The target is a pentapeptide repeat-containing protein from Mariprofundus.

Target sequence: MEDVTDNPLKKKICRLLQDGMVEEVNTLLAGRDVFSLAGANLRSANLQGLHANGIDFSNAYFRSANLKGLDMRSCTLEGASLHGAKIAGTYFPEELMPDEILLSVSHGTRLRYR

Starting binder sequence: MTEEELEELEMMADDFTMKFMNGMYDLLSKLGLSKSEILETINKYFPNFDEKVLKILIEVKEAQQ

Folding the sequences together gives this model.
């Protein structure tokens, strides 16, 4: 049974992402269908190259994070904040309207699904 | 002030800004504004809000020294 609030793997993954160790995260999460990083503090993290499929980023903080080119279409992003994030070429779930994304990038509002 | 102290104030300003802007979104949405109208309104009345909050926190912190 996995305890998300005391999950040592979640804490390790968050630290690795904050340190830019994306390929190690890809290895650690390989073969998982889903994984929760809900509420994670990823401020200023460089996430380029992350295999983000199935990751739950609900309520996560992406302030000034580098999300360029990331495929987040299968992620959960409701409640996340993108204030100042770099999103060139990022693919977002269809539930997120462009104006919602722009509002979050511009002012840090939490993302709301349509 | 140390780099660690400044980073803490930055995180505090970011957290406050997010809460403020979510509240502002909710108020303007209740008035019937679309998302693009809310963005335009926030840009008009609250330019650089996070920077202004951080400035206040820095000035208060430095006055305590």
């Amino acid at each position: 049974m996995e305890d998300v609030t005391d999950n040592p793997l979640k804490k390790k993954i968050c630290r690795l992402l904050q340190d830019g160790m994306v390929e190690e995260v890809n290895t650690l999460l390989a073969g998982r269908d889903v994984f929760s990083l809900a509420g994670a503090n990823l401020r200023s993290a460089n996430l380029q190259g992350l295999h983000a499929n199935g990751i739950d980023f609900s309520n996560a903080y992406f302030r000034s994070a580098n999300l360029k080119g990331l495929d987040m279409r299968s992620c959960t992003l409701e409640g996340a904040s993108l204030h100042g994030a770099k999103i060139a070429g990022t693919y977002f779930p269809e539930e997120l309207m462009p104006d919602e994304i722009l509002l979050s990038v511009s002012h840090g509002t939490r993302l709301r699904y349509r | 002030m140390t780099e660690e102290e400044l980073e803490e104030l930055e995180m505090m300003a970011d957290d406050f800004t997010m809460k403020f802007m979510n509240g502002m979104y909710d108020l303007l949405s209740k008035l019937g504004l679309s998302k693009s109208e809310i963005l335009e309104t926030i840009n008009k009345y609250f330019p650089n809000f996070d920077e202004k909050v951080l400035k206040i926190l820095i000035e208060v912190k430095e006055a305590q020294q």

All structures and binding outcomes here are computed predictions, not laboratory measurements.

How does Tyr25→Glu/Asp26→Glu/Ile42→Thr change predicted binding? In the starting binder, our initial reference, Tyr25 packs against target Leu103 and Arg112, Asp26 forms a salt bridge with that arginine, and Ile42 rests on target His107.

Result: It erodes predicted binding severely, leaving no reliable pose. Replacing two packing side chains with polar ones probably removes too much nonpolar contact.

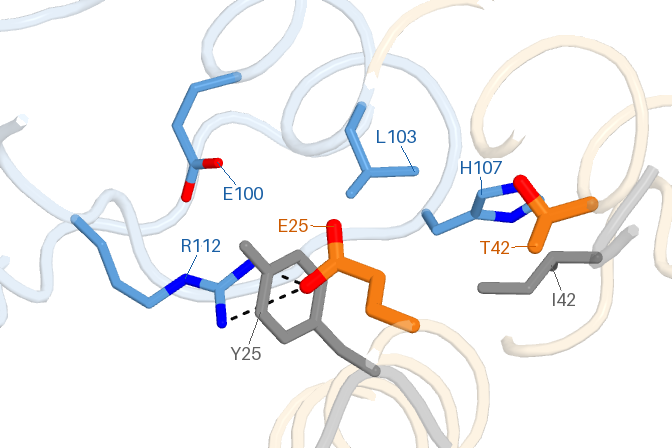
Tyr25→Glu/Ile42→Thr near target Leu103, His107 and Arg112, with old side chains gray, new ones orange and target residues blue. In every panel, a dashed line is a polar contact in that particular model; the text counts only contacts that most of the models share.

Is Met21→Gly/Ile42→Leu/Asn43→Ser a gain, a loss or a wash? All three original residues meet target His107, Met21 and Ile42 by packing and Asn43 by a hydrogen bond.

Result: A predicted loss. Leu42 and Ser43 preserve their contacts, but Gly21 only grazes target His107 and Thr109. Glycine is the likeliest cause, since it removes a side chain and tends to destabilize helices.

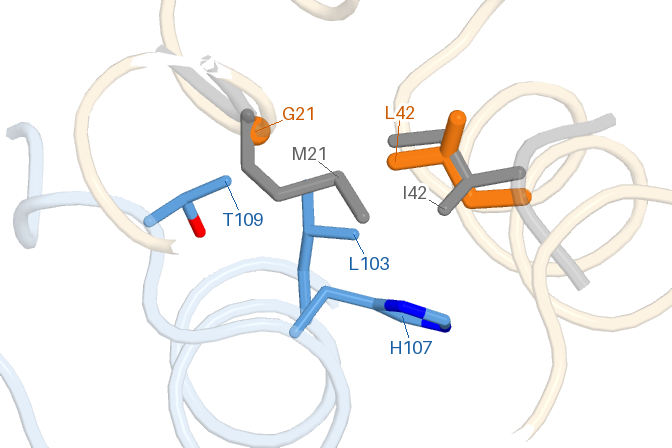
Ile42→Leu/Met21→Gly beside target Leu103, His107 and Thr109.

Would Asp14→Asn/Asp26→Glu/Lys35→Ile make a weaker binder? Each original residue forms salt bridges with the target: Asp14 with Arg43 and Arg63, Asp26 with Arg112, and Lys35 with Glu100.

Result: Yes, far weaker in the prediction, with no dependable placement. Two charges disappear, and Asp14's may matter especially because it serves two arginines.

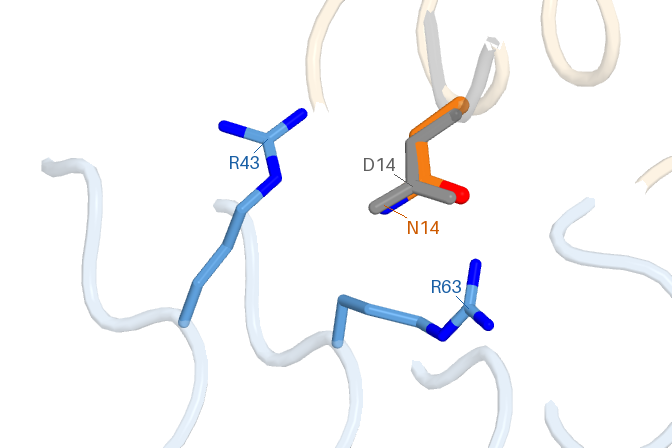
Asp14→Asn near target Arg43 and Arg63, overlaid on the reference pose.

What does Asp26→Thr/Leu39→Lys/Asp50→Glu do to binding? Asp26 pairs with target Arg112, and Leu39 packs against target Leu102 and Leu103. Asp50, in the binder's third helix, pairs with target Arg63 and rests on target His83.

Result: Predicted binding falls sharply, and the pose becomes uncertain. A charged lysine plausibly suits the leucine patch poorly, while threonine cannot make a salt bridge.

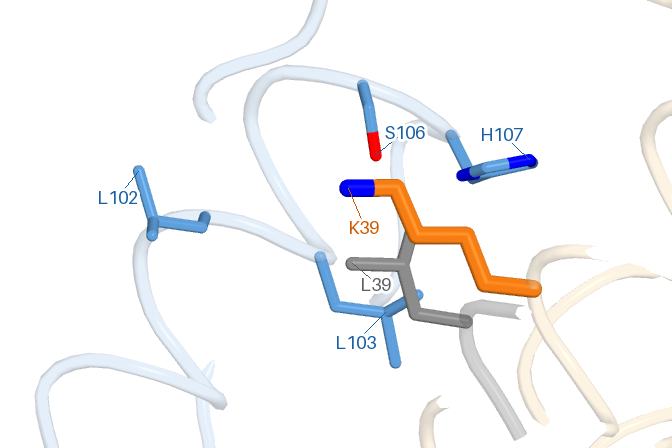
Leu39→Lys near target Leu102, Leu103, Ser106 and His107.

Gain, loss or wash for Asp14→His/Leu39→Met/Asp50→Gln? The two aspartates share target Arg63, Asp14 also reaches target Arg43, and Leu39 covers the target's leucine pair.

Result: A large predicted loss, without a credible pose. Methionine keeps position 39 nonpolar, so the stronger suspect is the removal of both negative partners of target Arg63.

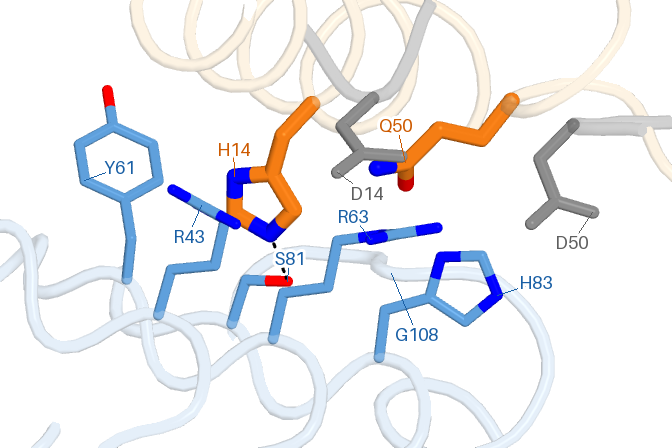
Asp14→His/Asp50→Gln around target Arg43, Arg63 and His83.

Does Asp15→Asn/Asn43→Asp weaken the binder? Asp15 has no steady contact with the target, while Asn43 hydrogen-bonds to target His107.

Result: Yes, it is predicted to be much weaker, and no pose is trustworthy. Both substitutions change charge while nearly preserving shape, and the contacts do not explain so large an effect.

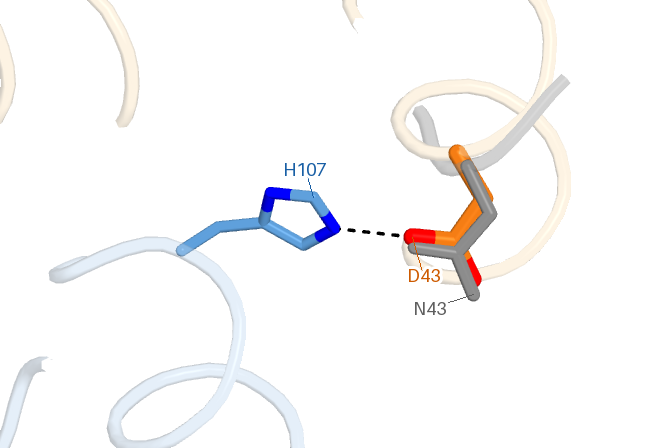
Asn43→Asp beside target His107.

How does Lys35→Arg/Ser36→His/Asp50→Tyr affect binding? Lys35 pairs with target Glu100, Ser36 brushes target Asp99, and Asp50 meets target Arg63 and His83.

Result: It lowers predicted binding. Arg35 keeps the salt bridge, His36 packs against target Asp99, and Tyr50 retains both neighbors, hydrogen-bonding to target Arg63. The added packing may not repay the lost charge pair at position 50.

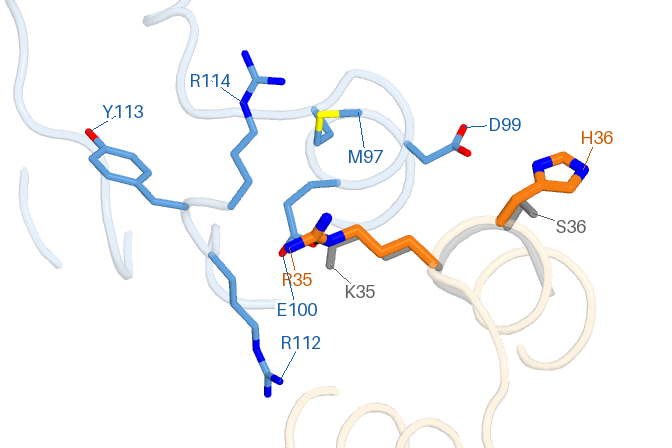
Lys35→Arg/Ser36→His near target Asp99, Glu100 and Arg112.

Is Asp15→Asn/Tyr25→Ala/Leu39→Met a step up, a step down or neither? Asp15 makes no lasting contact, whereas Tyr25 and Leu39 both lean on target Leu103, and reach target Arg112 and Leu102 respectively.

Result: A long step down in predicted binding, with the placement unresolved. Alanine probably leaves a gap where the tyrosine ring lies, though it is not tested alone.

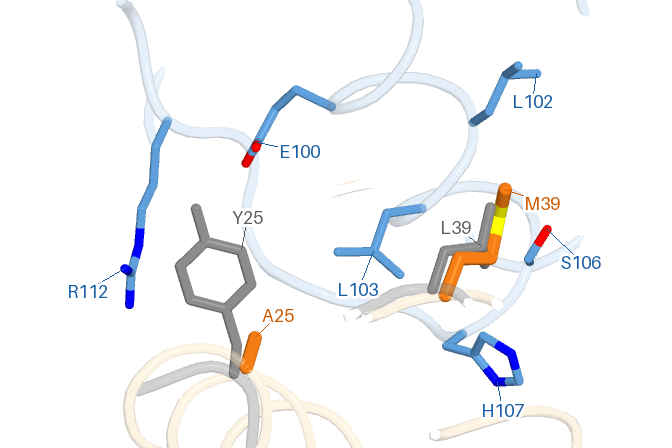
Leu39→Met/Tyr25→Ala around target Leu102, Leu103 and Arg112.

Might Thr17→Ile/Tyr25→Arg/Lys35→Glu loosen binding? Thr17 skims target His83 and His107, Tyr25 lies against target Leu103 and Arg112, and Lys35 pairs with target Glu100.

Result: Yes, the predicted binding is weaker. Ile17 only skims target His107. Arg25 pairs with target Glu100 and packs on Leu103 and Thr109, but lies close to the target's positive Arg112. Glu35 touches target Asp99 and sits near the negative Glu100, while binder Asp14 loses its packing on target Arg63. Like-charge repulsion may outweigh the new salt bridge.

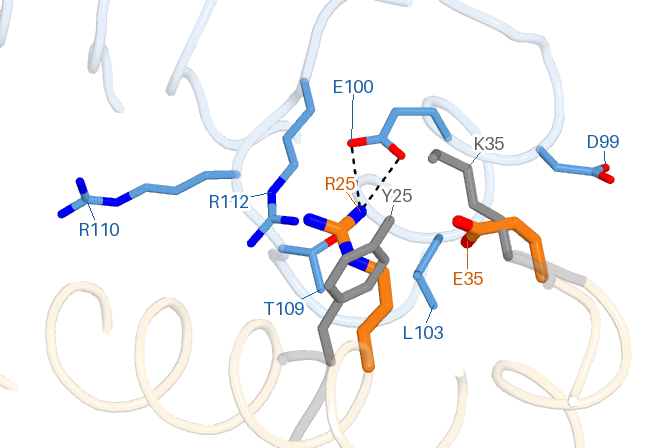
Tyr25→Arg/Lys35→Glu among target Asp99, Glu100, Leu103 and Arg112.

What happens to binding with Met11→Arg/Asn22→Asp? Met11 lightly touches target Asn41 and Arg43. Asn22 packs against target Arg110 and hydrogen-bonds to its backbone.

Result: Predicted binding declines. Asp22 keeps those contacts and adds salt bridges to target Arg110 and Arg112, and binder Tyr25 gains packing on target Thr109. These look favorable, so the cost may come from Arg11, which puts a positive charge near target Arg43.

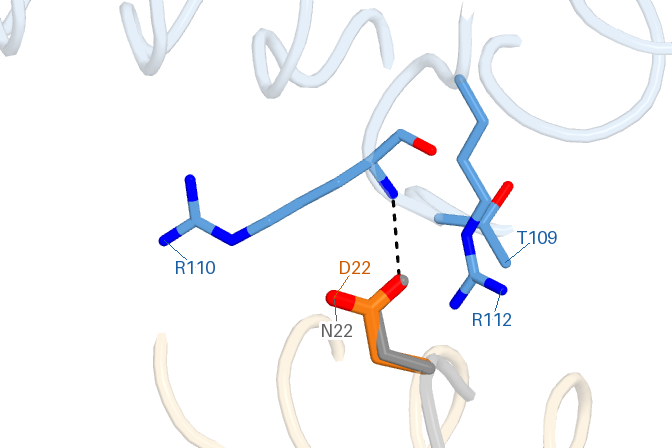
Asn22→Asp beside target Thr109, Arg110 and Arg112.

Does Asp14→Asn/Asp50→Ile count as a gain, a loss or a wash? Both aspartates form salt bridges with target Arg63, and Asp14 forms another with target Arg43.

Result: A heavy predicted loss, with no convincing pose. Only these two acids change, which supports the inference that this positive patch needs negative partners, without separating their contributions.

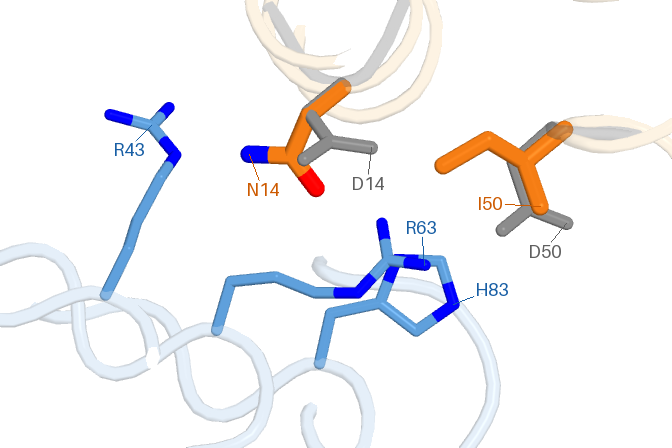
Asp14→Asn/Asp50→Ile near target Arg43, Arg63 and His83, overlaid on the reference pose.

Is the Met21→Tyr/Leu39→Ile variant a weaker binder? Met21 rests on target His107, and Leu39 on target Leu102 and Leu103.

Result: Yes, far weaker by prediction, and it has no settled position. Both replacements can make nonpolar contacts, so shape may be the problem: tyrosine is bulkier than methionine, and isoleucine branches closer to the backbone than leucine.

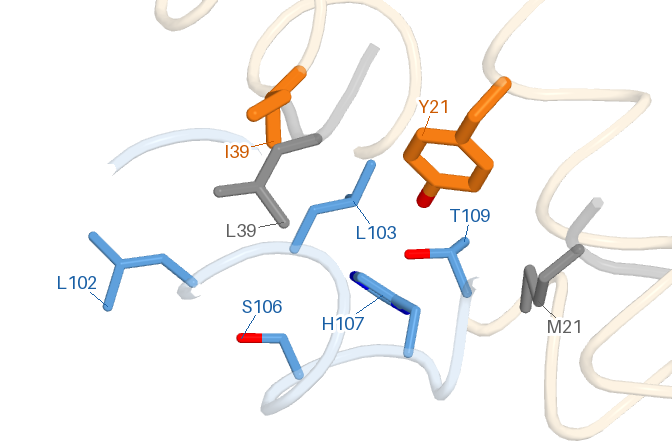
Leu39→Ile/Met21→Tyr around target Leu102, Leu103 and His107.

How does Asn22→Asp/Lys35→Pro/Ile42→Leu change binding? Asn22 holds the backbone of target Arg110, Lys35 pairs with target Glu100 from the start of the binder's second helix, and Ile42 packs against target His107.

Result: It boosts predicted binding, and this variant becomes the reference. Asp22 keeps the backbone hydrogen bond and adds a salt bridge to target Arg112, while Leu42 stays on target His107. Pro35 gives up the lysine's salt bridge and packs against target Asp99. Binder Tyr25 now touches and hydrogen-bonds to target Glu100, and binder Met18 reaches target Ser81. Proline suits a helix's first turn and may make room for the tyrosine, but no substitution here can claim the gain alone.

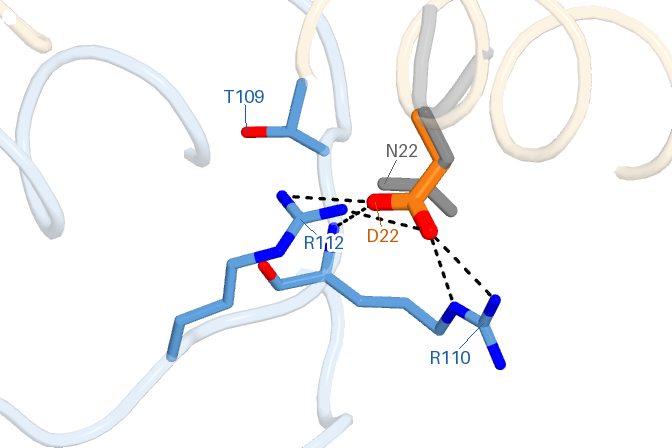
Asn22→Asp with target Thr109, Arg110 and Arg112.

Gain, loss or wash for Met18→Ala/Asp26→Tyr/Leu39→Tyr? Met18 spans target Tyr61, Ser81 and Arg110, Asp26 pairs with target Arg112, and Leu39 covers target Leu102 and Leu103.

Result: A large predicted loss. Ala18 reaches only target Arg110, Tyr26 has no steady partner, and Tyr39 moves to target Ser106 and His107. The binder's first helix gains contacts with target Asn41, Arg43 and Tyr61, but binder Asp14 loses its bridge to target Arg63, and binder Tyr25 its packing on target Glu100 and Thr109. The binder seems to shift into a poorer fit.

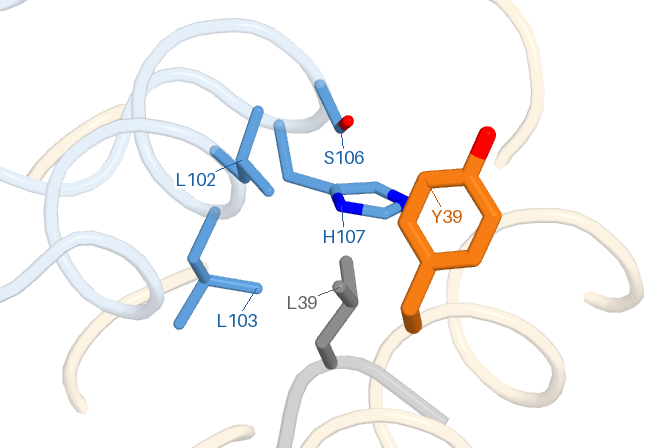
Leu39→Tyr near target Leu102, Leu103, Ser106 and His107.

Would Thr41→Val/Asn43→Asp weaken binding? Thr41, in the binder's second helix, has no steady target contact, and Asn43 hydrogen-bonds to target His107.

Result: Not weaker; predicted to be stronger, in fact, and both substitutions join the reference. Val41 still has no steady partner, and Asp43 keeps the hydrogen bond, so the contacts do not explain the gain. Asp43 fares badly alongside Asn15 in the starting binder, suggesting that its effect depends on the surrounding sequence.

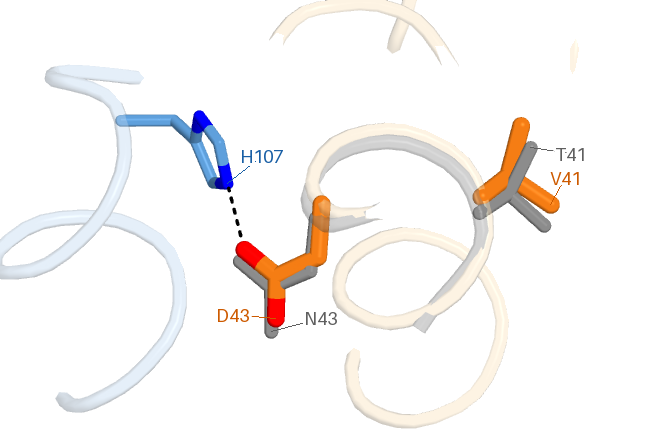
Asn43→Asp/Thr41→Val shown with target His107.

What effect does Met11→Gln/Met21→Ile/Leu39→Gln have? Met11 grazes target Asn41 and Arg43, Met21 packs against target His107, and Leu39 against target Leu103.

Result: It erodes predicted binding. Gln11 and Ile21 keep similar contacts, Gln39 stays on target Leu103 and adds a hydrogen bond to target Ser106, and binder Pro35 gains packing on target Glu100. The contacts offer no clear cause, though a polar amide may suit the leucine patch less well.

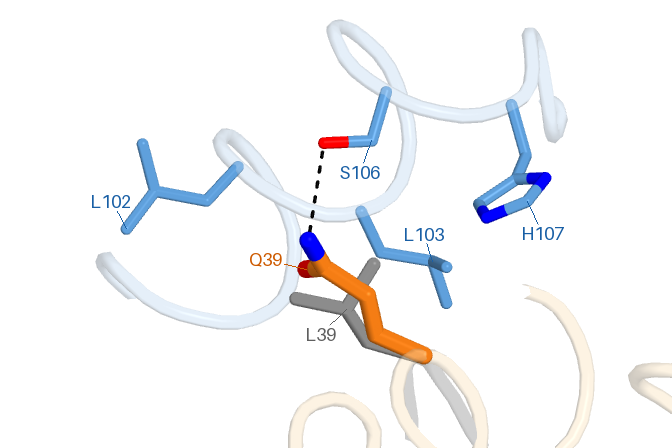
Leu39→Gln beside target Leu102, Leu103 and Ser106.

Is Asp15→Asn/Ile38→Thr/Glu40→Lys a gain, a loss or a wash? Asp15 brushes target Tyr61, Ile38 packs against target Leu103, and Glu40 has no lasting partner.

Result: A predicted gain, and all three substitutions enter the reference. Their contacts stay the same, while binder Met11 now packs against target Arg43. The reason is unclear, although Lys40 might favor the nearby acidic stretch at target Asp99 and Glu100. Asn15, present in two earlier losses, is evidently tolerated here.

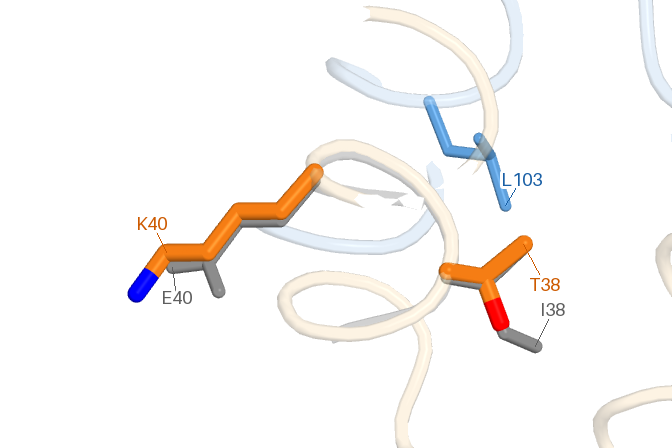
Ile38→Thr/Glu40→Lys shown with target Leu103.

Does Asp22→Asn/Pro35→Lys/Asp43→Ser make a weaker binder? Asp22 hydrogen-bonds to the backbone of target Arg110 and engages target Arg112 through a salt bridge and a backbone hydrogen bond. Pro35 rests on target Asp99, and Asp43 hydrogen-bonds to target His107.

Result: Yes, a much weaker one in the prediction, with no reliable pose. Undoing three adopted substitutions suggests that they matter as a group, without showing which matters most.

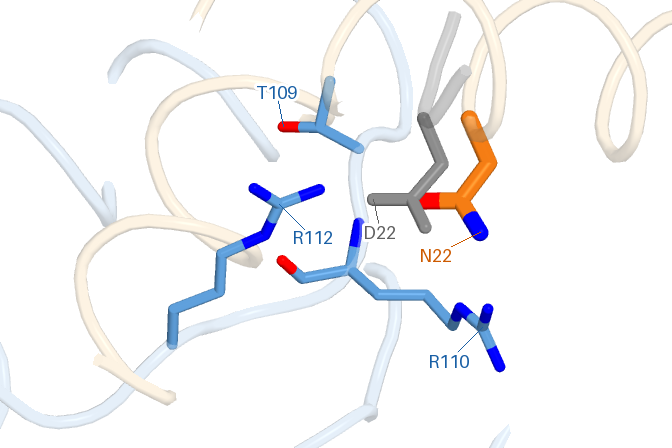
Asp22→Asn near target Arg110 and Arg112, overlaid on the reference pose.

How does Thr17→Tyr/Asp43→His alter binding? Thr17 lightly touches target His83 and His107, and Asp43 hydrogen-bonds to the latter.

Result: It reduces predicted binding. Tyr17 packs against both target histidines and hydrogen-bonds to His107, but His43 only brushes that residue, and binder Met11 loses its packing on target Arg43. The new ring contacts apparently do not make up for those lost.

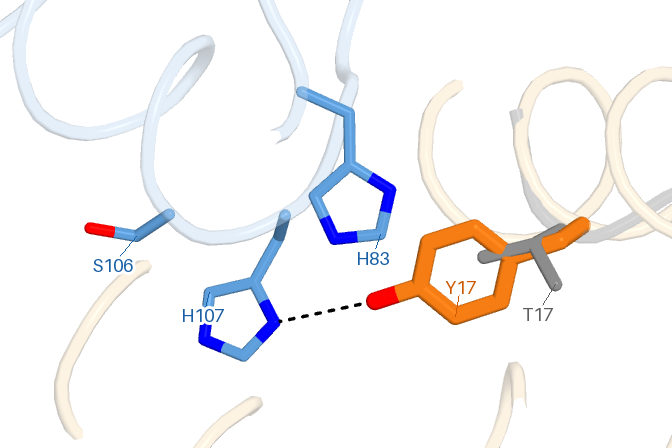
Thr17→Tyr among target His83, Ser106 and His107.

The best design overall carries Asp15→Asn/Asn22→Asp/Lys35→Pro/Ile38→Thr/Glu40→Lys/Thr41→Val/Ile42→Leu/Asn43→Asp. It is predicted to bind far better than the starting binder, with a confidently modelled interface.

Final binder sequence: MTEEELEELEMMADNFTMKFMDGMYDLLSKLGLSPSETLKVLDKYFPNFDEKVLKILIEVKEAQQ

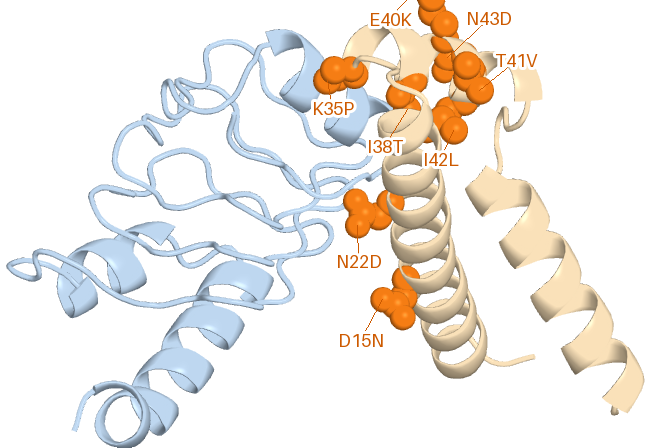
The final complex, with the target pale blue, the binder pale orange and side chains that differ from the start as orange spheres.

Against this target, the predictions favor acidic side chains facing its arginines: binder Asp14 and Asp50 at target Arg43 and Arg63, and binder Asp22 and Asp26 at target Arg110 and Arg112. Between these patches they favor well-fitted packing, with binder Met18 on target Tyr61 and Arg110, binder Leu39 on target Leu102 and Leu103, and binder Met21 and Leu42 on target His107, where binder Asp43 adds a hydrogen bond. Binder Tyr25 does two jobs, packing against target Leu103, Thr109 and Arg112 while hydrogen-bonding to target Glu100. Nearby, the compact binder residues Pro35 and Thr38 fit against target Asp99 and Leu103.

The predictions disfavor neutralizing those acids, placing like charges together, replacing Tyr25, and changing the shape or polarity of Met21 or Leu39. Extra contacts alone do not ensure better predicted binding. Because every variant combines substitutions, these preferences are inferences that may depend on the rest of the binder.